# Fitting a nanobody to a Hymenobacter XRE family regulator

How can a binder cover greasy side chains while satisfying the polar groups between them? This site on an XRE family transcriptional regulator from Hymenobacter poses that problem: its helices and loops mix methionine, leucine and phenylalanine with charged side chains and backbone hydrogen-bond partners.

Target sequence, possibly a single domain: MTVSYADTLLYAQGRLKMLGNGELKPFCEAHQLTYTNVVNLKNGKLKRDEPRLVQRVLASLGIPAQLLRFPLTGKTTWFVLPDAQALASFQTQLTFLTAPKL

Starting nanobody: QVQLQESGGGLVQPGGSLRLSCAASGSISSFFQLGWYRQAPGKQRELVAAIYSNGDTRYADSVKGRFTISRDNAKNTVYLQMNSLKPEDTAVYYCTALPFTSITYYWGQGTQVTVSS

Predicted complex (target, then binder):
């Protein structure tokens, strides 16, 4: 079961936004991510699609690399989930992560 | 590794209140999300309330303004205060925890909430 690049990006952004103040830089250091690139990803400042960066961030958040697939010839990053239950869980988490703050 | 145990369920009349508690066997400060799912008879489980590691809370539209999630890290306990209960809130309520580096929840065994005259 696949998820679009757009929804994958929103999920990564949502997870990063829920980190506490001052936790993003240690997170990047622990996972060998370039801090400025991750800040730009988090804040929607990337000038182009960056599927490899999104994939690395999601892997660092504990998503197995086997679930993150790129078509060999495609321009779309795939978030491949093992079953319908995993897809439902992802969709629920995405809805909550993107909901307006009250 | 982490065990979650709910309590506080029961039978209550419409308009009433209940407070659910969830005791964790480990530190709850180590989780990205703590939450409450519910499953009504014949329906899929739904996430009704979540609290995140940064302190933010989120609610399903069907419970906004009536339910409040909170946590006490010192007691390793998560709470769900349920006010203005309706028959539609009748369900088994599950405490859940999502680790920082996972997409897979830990689940409690569930507690029954029945809202009926």
């Amino acid at each position: 079961m696949t998820v679009s690049y757009a929804d994958t990006l929103l999920y990564a952004q949502g997870r990063l936004k829920m980190l506490g103040n001052g936790e993003l830089k240690p997170f990047c250091e622990a996972h060998q991510l370039t801090y400025t690139n991750v800040v730009n990803l988090k804040n929607g400042k990337l000038k182009r699609d960056e599927p490899r960066l999104v994939q690395r961030v999601l892997a660092s958040l504990g998503i197995p690399a086997q679930l993150l697939r790129f078509p060999l010839t495609g321009k779309t990053t795939w978030f491949v989930l093992p079953d319908a239950q995993a897809l439902a869980s992802f969709q629920t988490q995405l809805t909550f992560l993107t909901a307006p703050k009250l | 590794q982490v065990q979650l145990q709910e309590s506080g369920g029961g039978l209550v009349q419409p308009g009433g209140s209940l407070r659910l508690s969830c005791a964790a066997s480990g530190s709850i400060s180590s989780f990205f999300q703590l939450g409450w799912y519910r499953q009504a008879p014949g329906k899929q489980r739904e996430l009704v309330a979540a609290i995140y590691s940064n302190g933010d809370t989120r609610y399903a539209d069907s419970v906004k303004g009536r339910f409040t999630i909170s946590r006490d890290n010192a007691k390793n306990t998560v709470y769900l205060q349920m006010n203005s209960l309706k028959p539609e809130d009748t369900a088994v309520y599950y405490c859940t925890a999502l680790p920082f580096t996972s997409i897979t929840y830990y689940w409690g065994q569930g507690t029954q909430v029945t809202v009926s005259s």

Numbering runs sequentially along each chain and follows no antibody scheme. Every verdict on binding comes from a predicted score for the interface, and the structures too are computed rather than measured. Each nanobody mutant is compared with the parent sequence, meaning the best design so far.

## What does glutamate in place of Phe32 do?

It is predicted to destabilize the complex greatly. In the parent sequence, this CDR1 ring rests against target Arg15, Met18 and Leu97, whereas the mutant cannot be placed reliably. Burying a carboxylate in this largely hydrophobic patch probably costs more than the nearby arginine can repay.

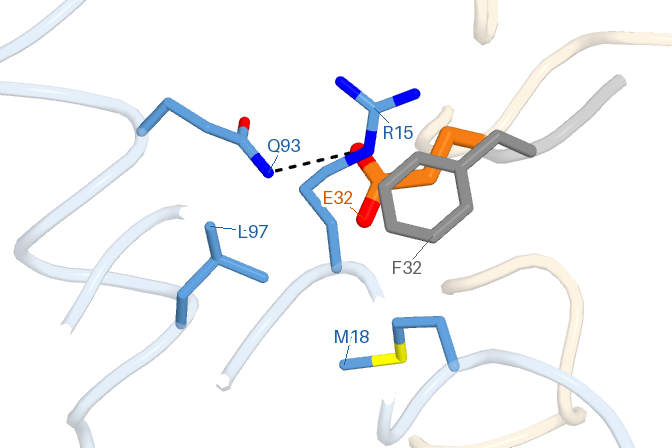
Glutamate (orange) in place of Phe32 (gray), with target Arg15, Met18, Gln93 and Leu97 (blue). The close-ups each come from a single predicted structure, whose polar contacts are dashed; the text goes by what most predictions agree on, which may be fewer bonds.

## How does aspartate in place of Asn54 fare?

The predicted effect is negative. Asn54, in CDR2, touches target Met18 and shares a backbone-to-backbone hydrogen bond with it. Aspartate keeps the touch and gains a salt bridge to target Lys101, but loses the hydrogen bond. The binder shifts, and its Leu47 and Ala50 leave target Phe96 as its Tyr52 and Asp56 arrive there, apparently a poor exchange.

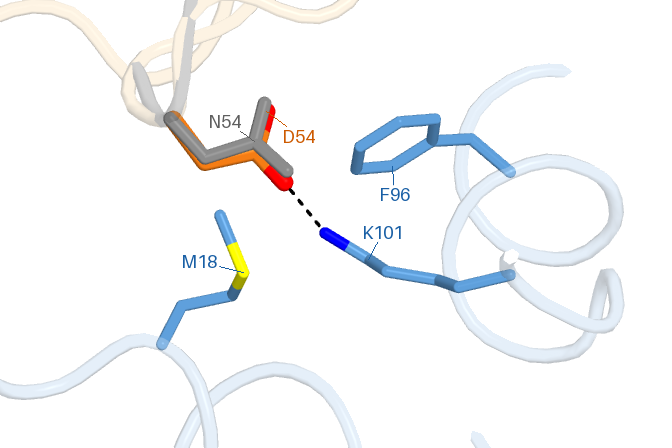
Aspartate in place of Asn54, with the old binder laid onto the new pose, near target Met18, Phe96 and Lys101.

## What about glutamine in place of Asn54 and leucine in place of Ser102?

This mutant is far inferior by the score. Asn54 and CDR3's Ser102 pair their backbones with target Met18 and Leu61, respectively, but no dependable arrangement emerges after the swaps. Larger side chains may disturb those close approaches, though neither swap can be blamed separately.

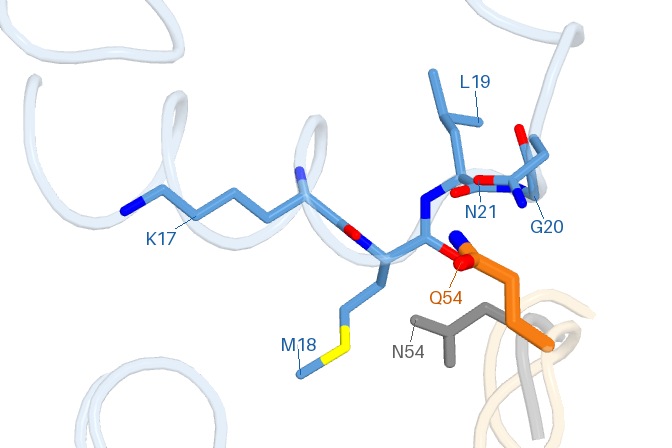
Glutamine in place of Asn54, laid onto the earlier pose beside target Lys17 through Asn21.

## What follows from serine in place of Phe32?

A large destabilization is predicted, and the binding geometry becomes uncertain. Serine is uncharged, so the likely cost is losing the ring's cover over target Arg15, Met18 and Leu97, on which this parent sequence seems to rely.

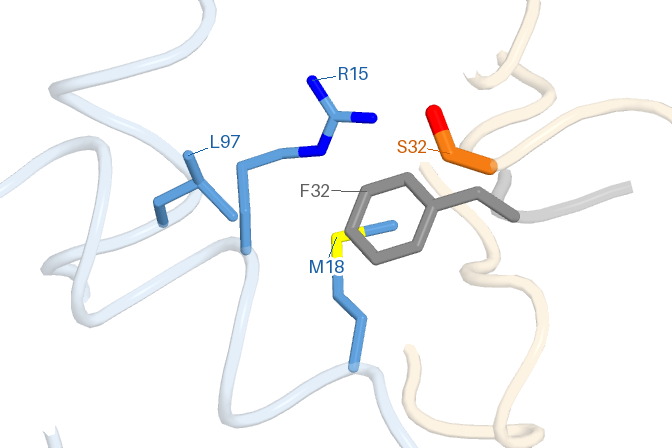
Serine in place of Phe32, with target Arg15, Met18 and Leu97.

## How does arginine in place of Tyr52 compare?

The predicted effect is strongly negative. This CDR2 tyrosine lies against target Met18 and Leu97, while the mutant finds no convincing fit. A flexible, charged side chain is probably a poor substitute for a flat ring on these nonpolar neighbors.

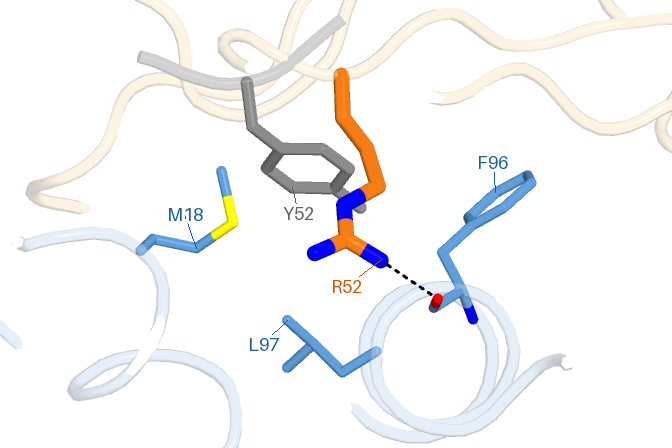
Arginine in place of Tyr52, with target Met18, Phe96 and Leu97.

## What happens with tryptophan in place of Tyr105?

By the score, the mutant is much inferior, so the starting nanobody remains the parent sequence. Tyr105 in CDR3 leans on target Gln93; with tryptophan, the binder has no trustworthy placement. The larger ring may crowd this part of the interface.

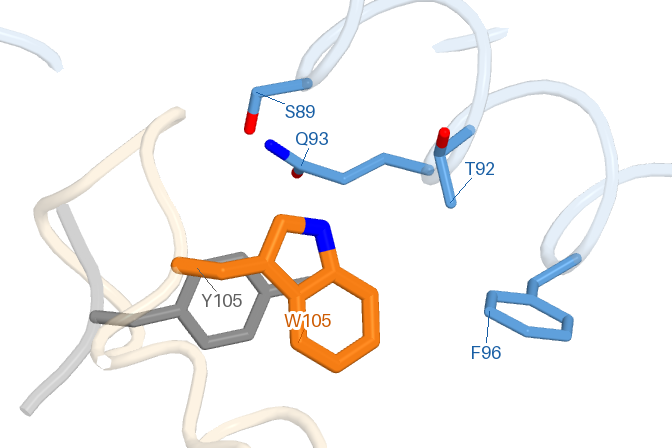
Tryptophan in place of Tyr105, with target Ser89, Thr92, Gln93 and Phe96.

## What do leucine in place of Ser53 and serine in place of Asn54 do?

Together they are predicted to stabilize the complex, and both are carried forward. Position 53 gives up a hydrogen bond to the target's Met18 backbone and only grazes target Met18, Leu19 and Glu23. Ser54 preserves the backbone pairing and packing with Met18, while binder Asp56 stops packing against target Lys101. These contacts do not explain the gain, and neither swap can claim it alone.

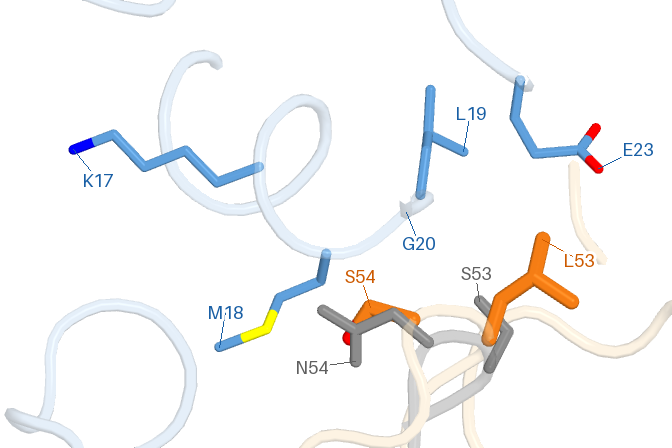
Leucine in place of Ser53 and serine in place of Asn54, with target Met18, Leu19 and Glu23.

## What comes of tyrosine in place of Thr104?

The mutant is superior by the score and becomes the parent sequence. Threonine has no lasting target contact, but tyrosine hydrogen-bonds to target Asp83 and lies against Asp83, Gln85 and Ala86. Elsewhere in CDR3, Leu98 now meets target Gln93, and Ile103 touches target Ala86 and makes a backbone hydrogen bond to target Ser89. A long ring with a polar tip seems to suit this partly polar patch and help seat the loop.

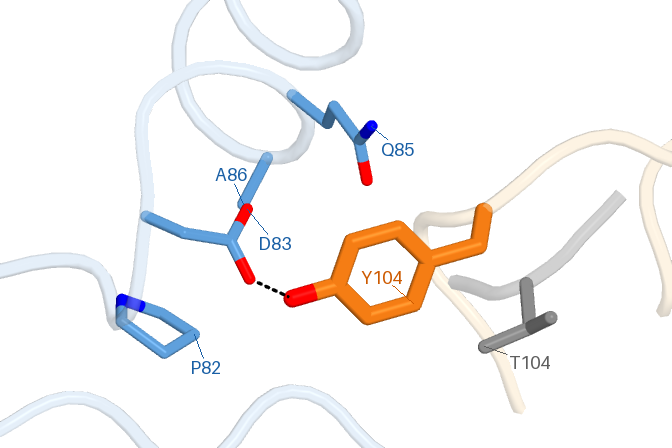
Tyrosine in place of Thr104, with target Pro82, Asp83, Gln85 and Ala86.

## How does phenylalanine in place of Tyr52 fare?

This swap is predicted to destabilize the complex. The ring still covers target Met18 and Leu97, but binder Leu47 loses touch with target Thr92. The hydroxyl may help position the binder indirectly, although the local contacts do not show how.

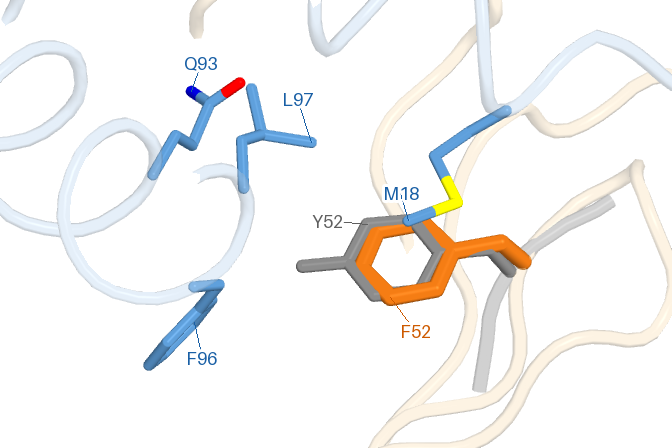
Phenylalanine in place of Tyr52, with target Met18, Gln93, Phe96 and Leu97.

## What does tryptophan in place of Leu98 do?

Its predicted effect is sharply negative. Leu98 fits against Gln93 on a target helix, whereas the mutant cannot be positioned with confidence. There may be too little room here for a rigid double ring.

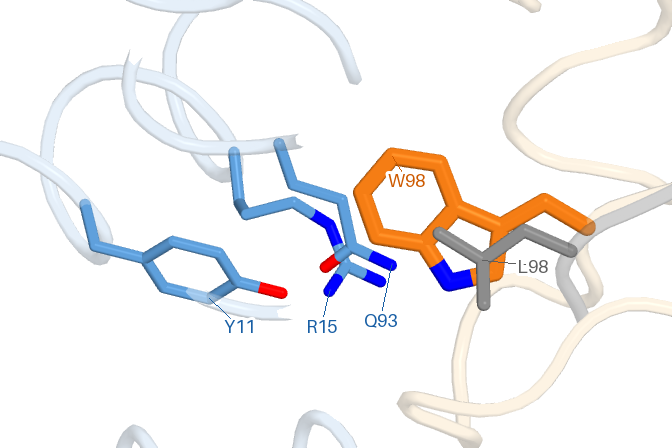
Tryptophan in place of Leu98, with target Tyr11, Arg15 and Gln93.

## What about proline in place of Tyr105?

The predicted effect is positive, and the swap is kept. By now Tyr105 contacts target Ser89 and Gln93 and hydrogen-bonds to the latter. Proline merely brushes Ser89, but binder Ile103 gains packing there. Given the tryptophan result, less bulk or a stiffer backbone may let CDR3 settle better.

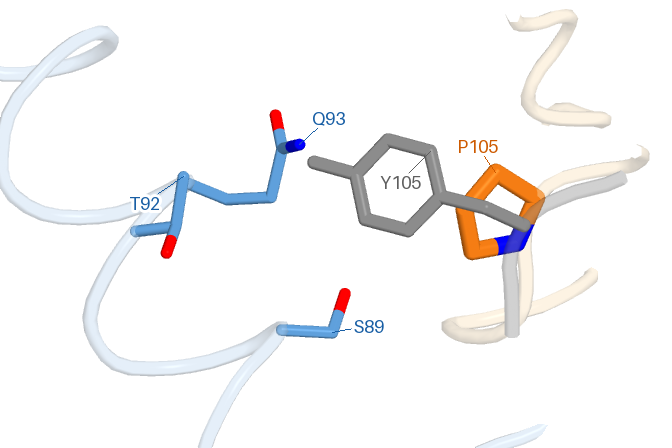
Proline in place of Tyr105, with target Ser89, Thr92 and Gln93.

## How does threonine in place of Phe100 compare?

It is predicted to stabilize the complex and joins the parent sequence. This CDR3 phenylalanine touches target Leu19, Phe27 and Leu61. Threonine retains only Phe27 among these, plus the backbone hydrogen bond to target Arg15. Binder Phe32 now reaches target Leu19, so the smaller residue may let another ring fit more closely.

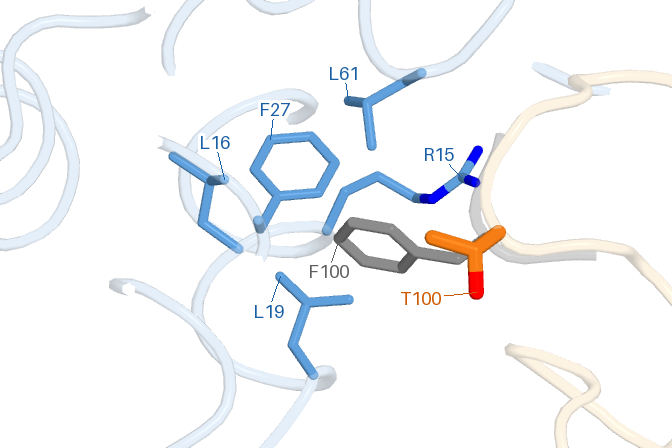
Threonine in place of Phe100, with target Arg15, Leu19, Phe27 and Leu61.

## What follows from glutamate in place of Ala50 and methionine in place of Arg58?

The score puts this mutant far below the parent sequence. Both original CDR2 residues contact target Phe96, and Arg58 also lies along target Lys101 and hydrogen-bonds to the target's Ala99 backbone. No reliable geometry survives the swaps. A charge beside Phe96, the loss of arginine's hydrogen bond, or both could be responsible.

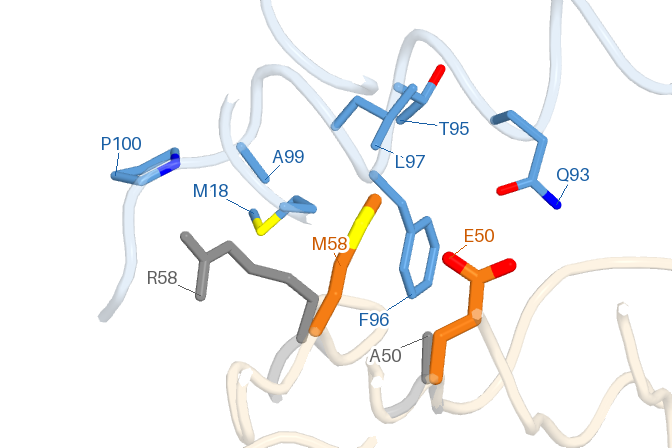
Glutamate in place of Ala50 and methionine in place of Arg58, laid onto the earlier pose near target Phe96, Leu97 and Ala99.

## What happens with tryptophan in place of Phe32?

The predicted effect is about neutral, so phenylalanine stays. Tryptophan covers the same target residues, Arg15, Met18, Leu19 and Leu97, and adds a hydrogen bond to the Arg15 backbone. Hydrogen bonds from binder Tyr37 to target Gln93 and from binder Arg58 to target Ala99 disappear, perhaps offsetting that gain.

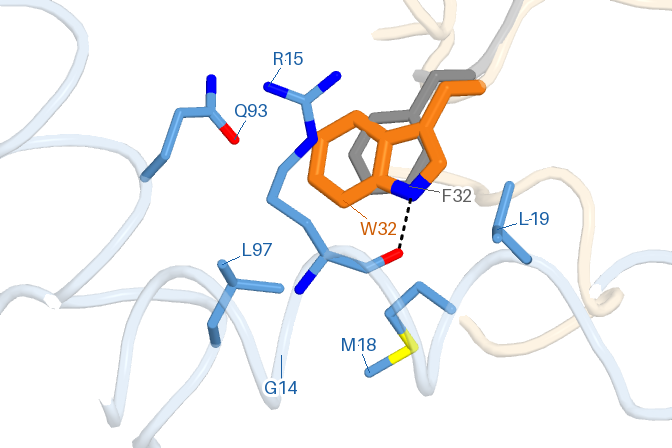
Tryptophan in place of Phe32, with target Arg15, Met18, Leu19 and Leu97.

## What do leucine in place of Tyr59 and tryptophan in place of Ser102 do?

The pair is inferior by the score and is dropped. In CDR2, Tyr59 only skims target Phe96, while leucine rests on target Leu102. The binder's Trp102 keeps serine's backbone hydrogen bonds to target Arg15 and Leu61 and adds contact with target Gly62. The added contacts leave the decline unexplained, and either swap could cause it.

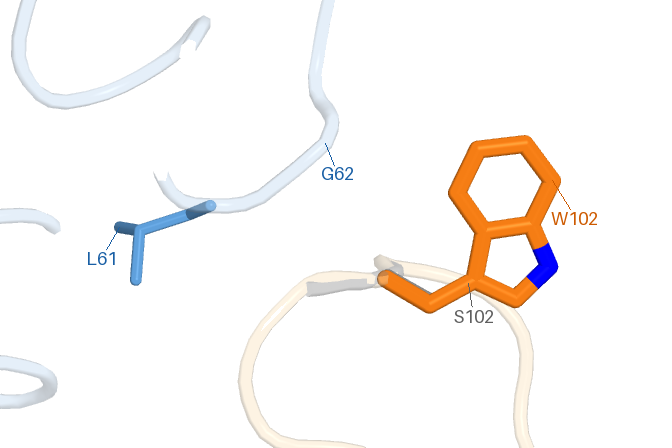
Tryptophan in place of Ser102, with target Leu61 and Gly62.

## How do glycine in place of Phe32 and threonine in place of Ser54 fare?

They are predicted to destabilize the complex, and neither is kept. Glycine loses all the ring's steady contacts. Thr54 still touches target Met18 but lacks serine's hydrogen bonds to its backbone, and binder Asp56 leaves Met18 too. Binder Ile103 gains contact with target Tyr11, apparently too little compensation. Both swaps plausibly loosen the hold around Met18, but their shares cannot be separated.

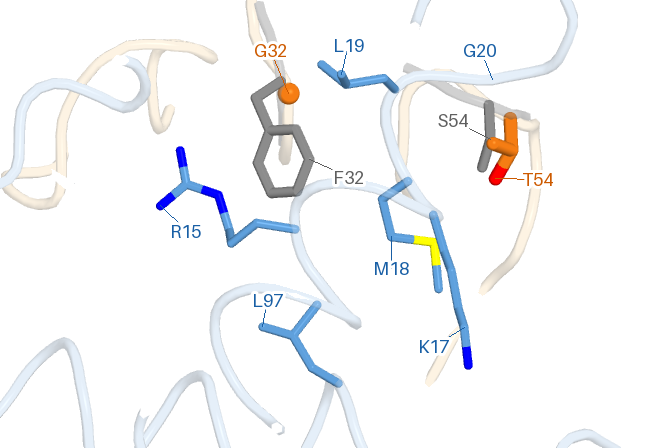
Glycine in place of Phe32 and threonine in place of Ser54, with target Arg15, Met18, Leu19 and Leu97.

## What comes of asparagine in place of Leu53?

Predicted stability is essentially unchanged, and leucine stays. Leu53 by now rests against target Leu19, while asparagine hydrogen-bonds to that residue's backbone. Either kind of contact seems to serve.

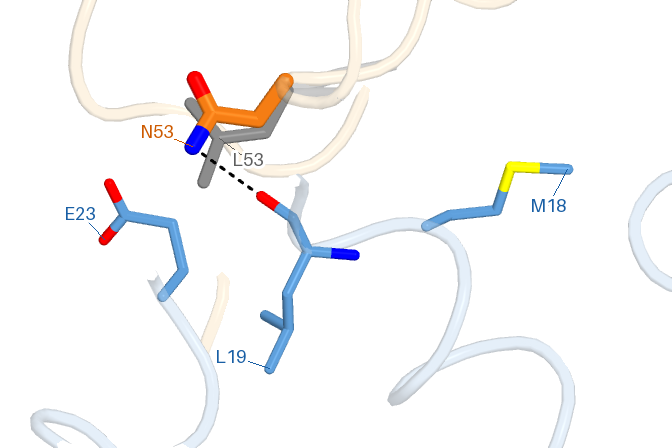
Asparagine in place of Leu53, with target Met18, Leu19 and Glu23.

## What this target wants from a binder

The best design overall: QVQLQESGGGLVQPGGSLRLSCAASGSISSFFQLGWYRQAPGKQRELVAAIYLSGDTRYADSVKGRFTISRDNAKNTVYLQMNSLKPEDTAVYYCTALPTTSIYPYWGQGTQVTVSS

It carries leucine in place of Ser53, serine in place of Asn54, threonine in place of Phe100, tyrosine in place of Thr104 and proline in place of Tyr105. It is far superior to the start by the score, and its interface is predicted with confidence.

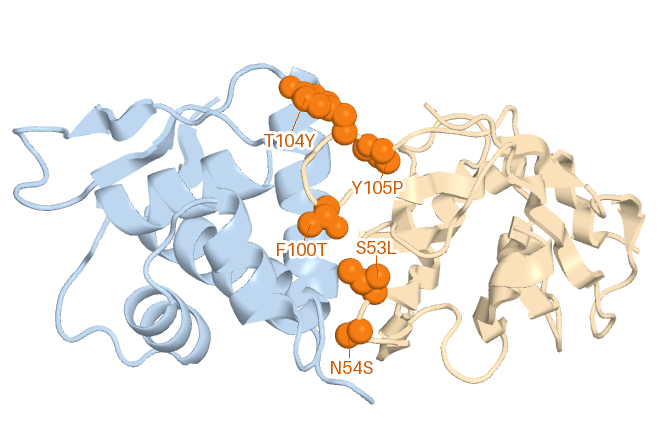
The whole final complex, with the target pale blue, the binder pale orange and the changed side chains as orange spheres.

The predictions favor aromatic cover for target Met18 and Leu97: phenylalanine or tryptophan at binder position 32, and tyrosine at 52. They favor keeping binder Leu47, Ala50 and Arg58 around target Phe96. Serines at binder positions 54 and 102 accompany backbone pairing with target Met18 and Leu61, while position 53 accepts leucine or asparagine. In CDR3, the preferred combination is leucine at 98, compact threonine at 100 and proline at 105, and tyrosine at 104 reaching target Asp83.

The predictions disfavor the charges tried at binder positions 32, 52 and 54, removal of the ring at 32, and tryptophan at 98 or 105. They do not reliably reward extra contacts, so each swap is best judged by how the whole interface responds.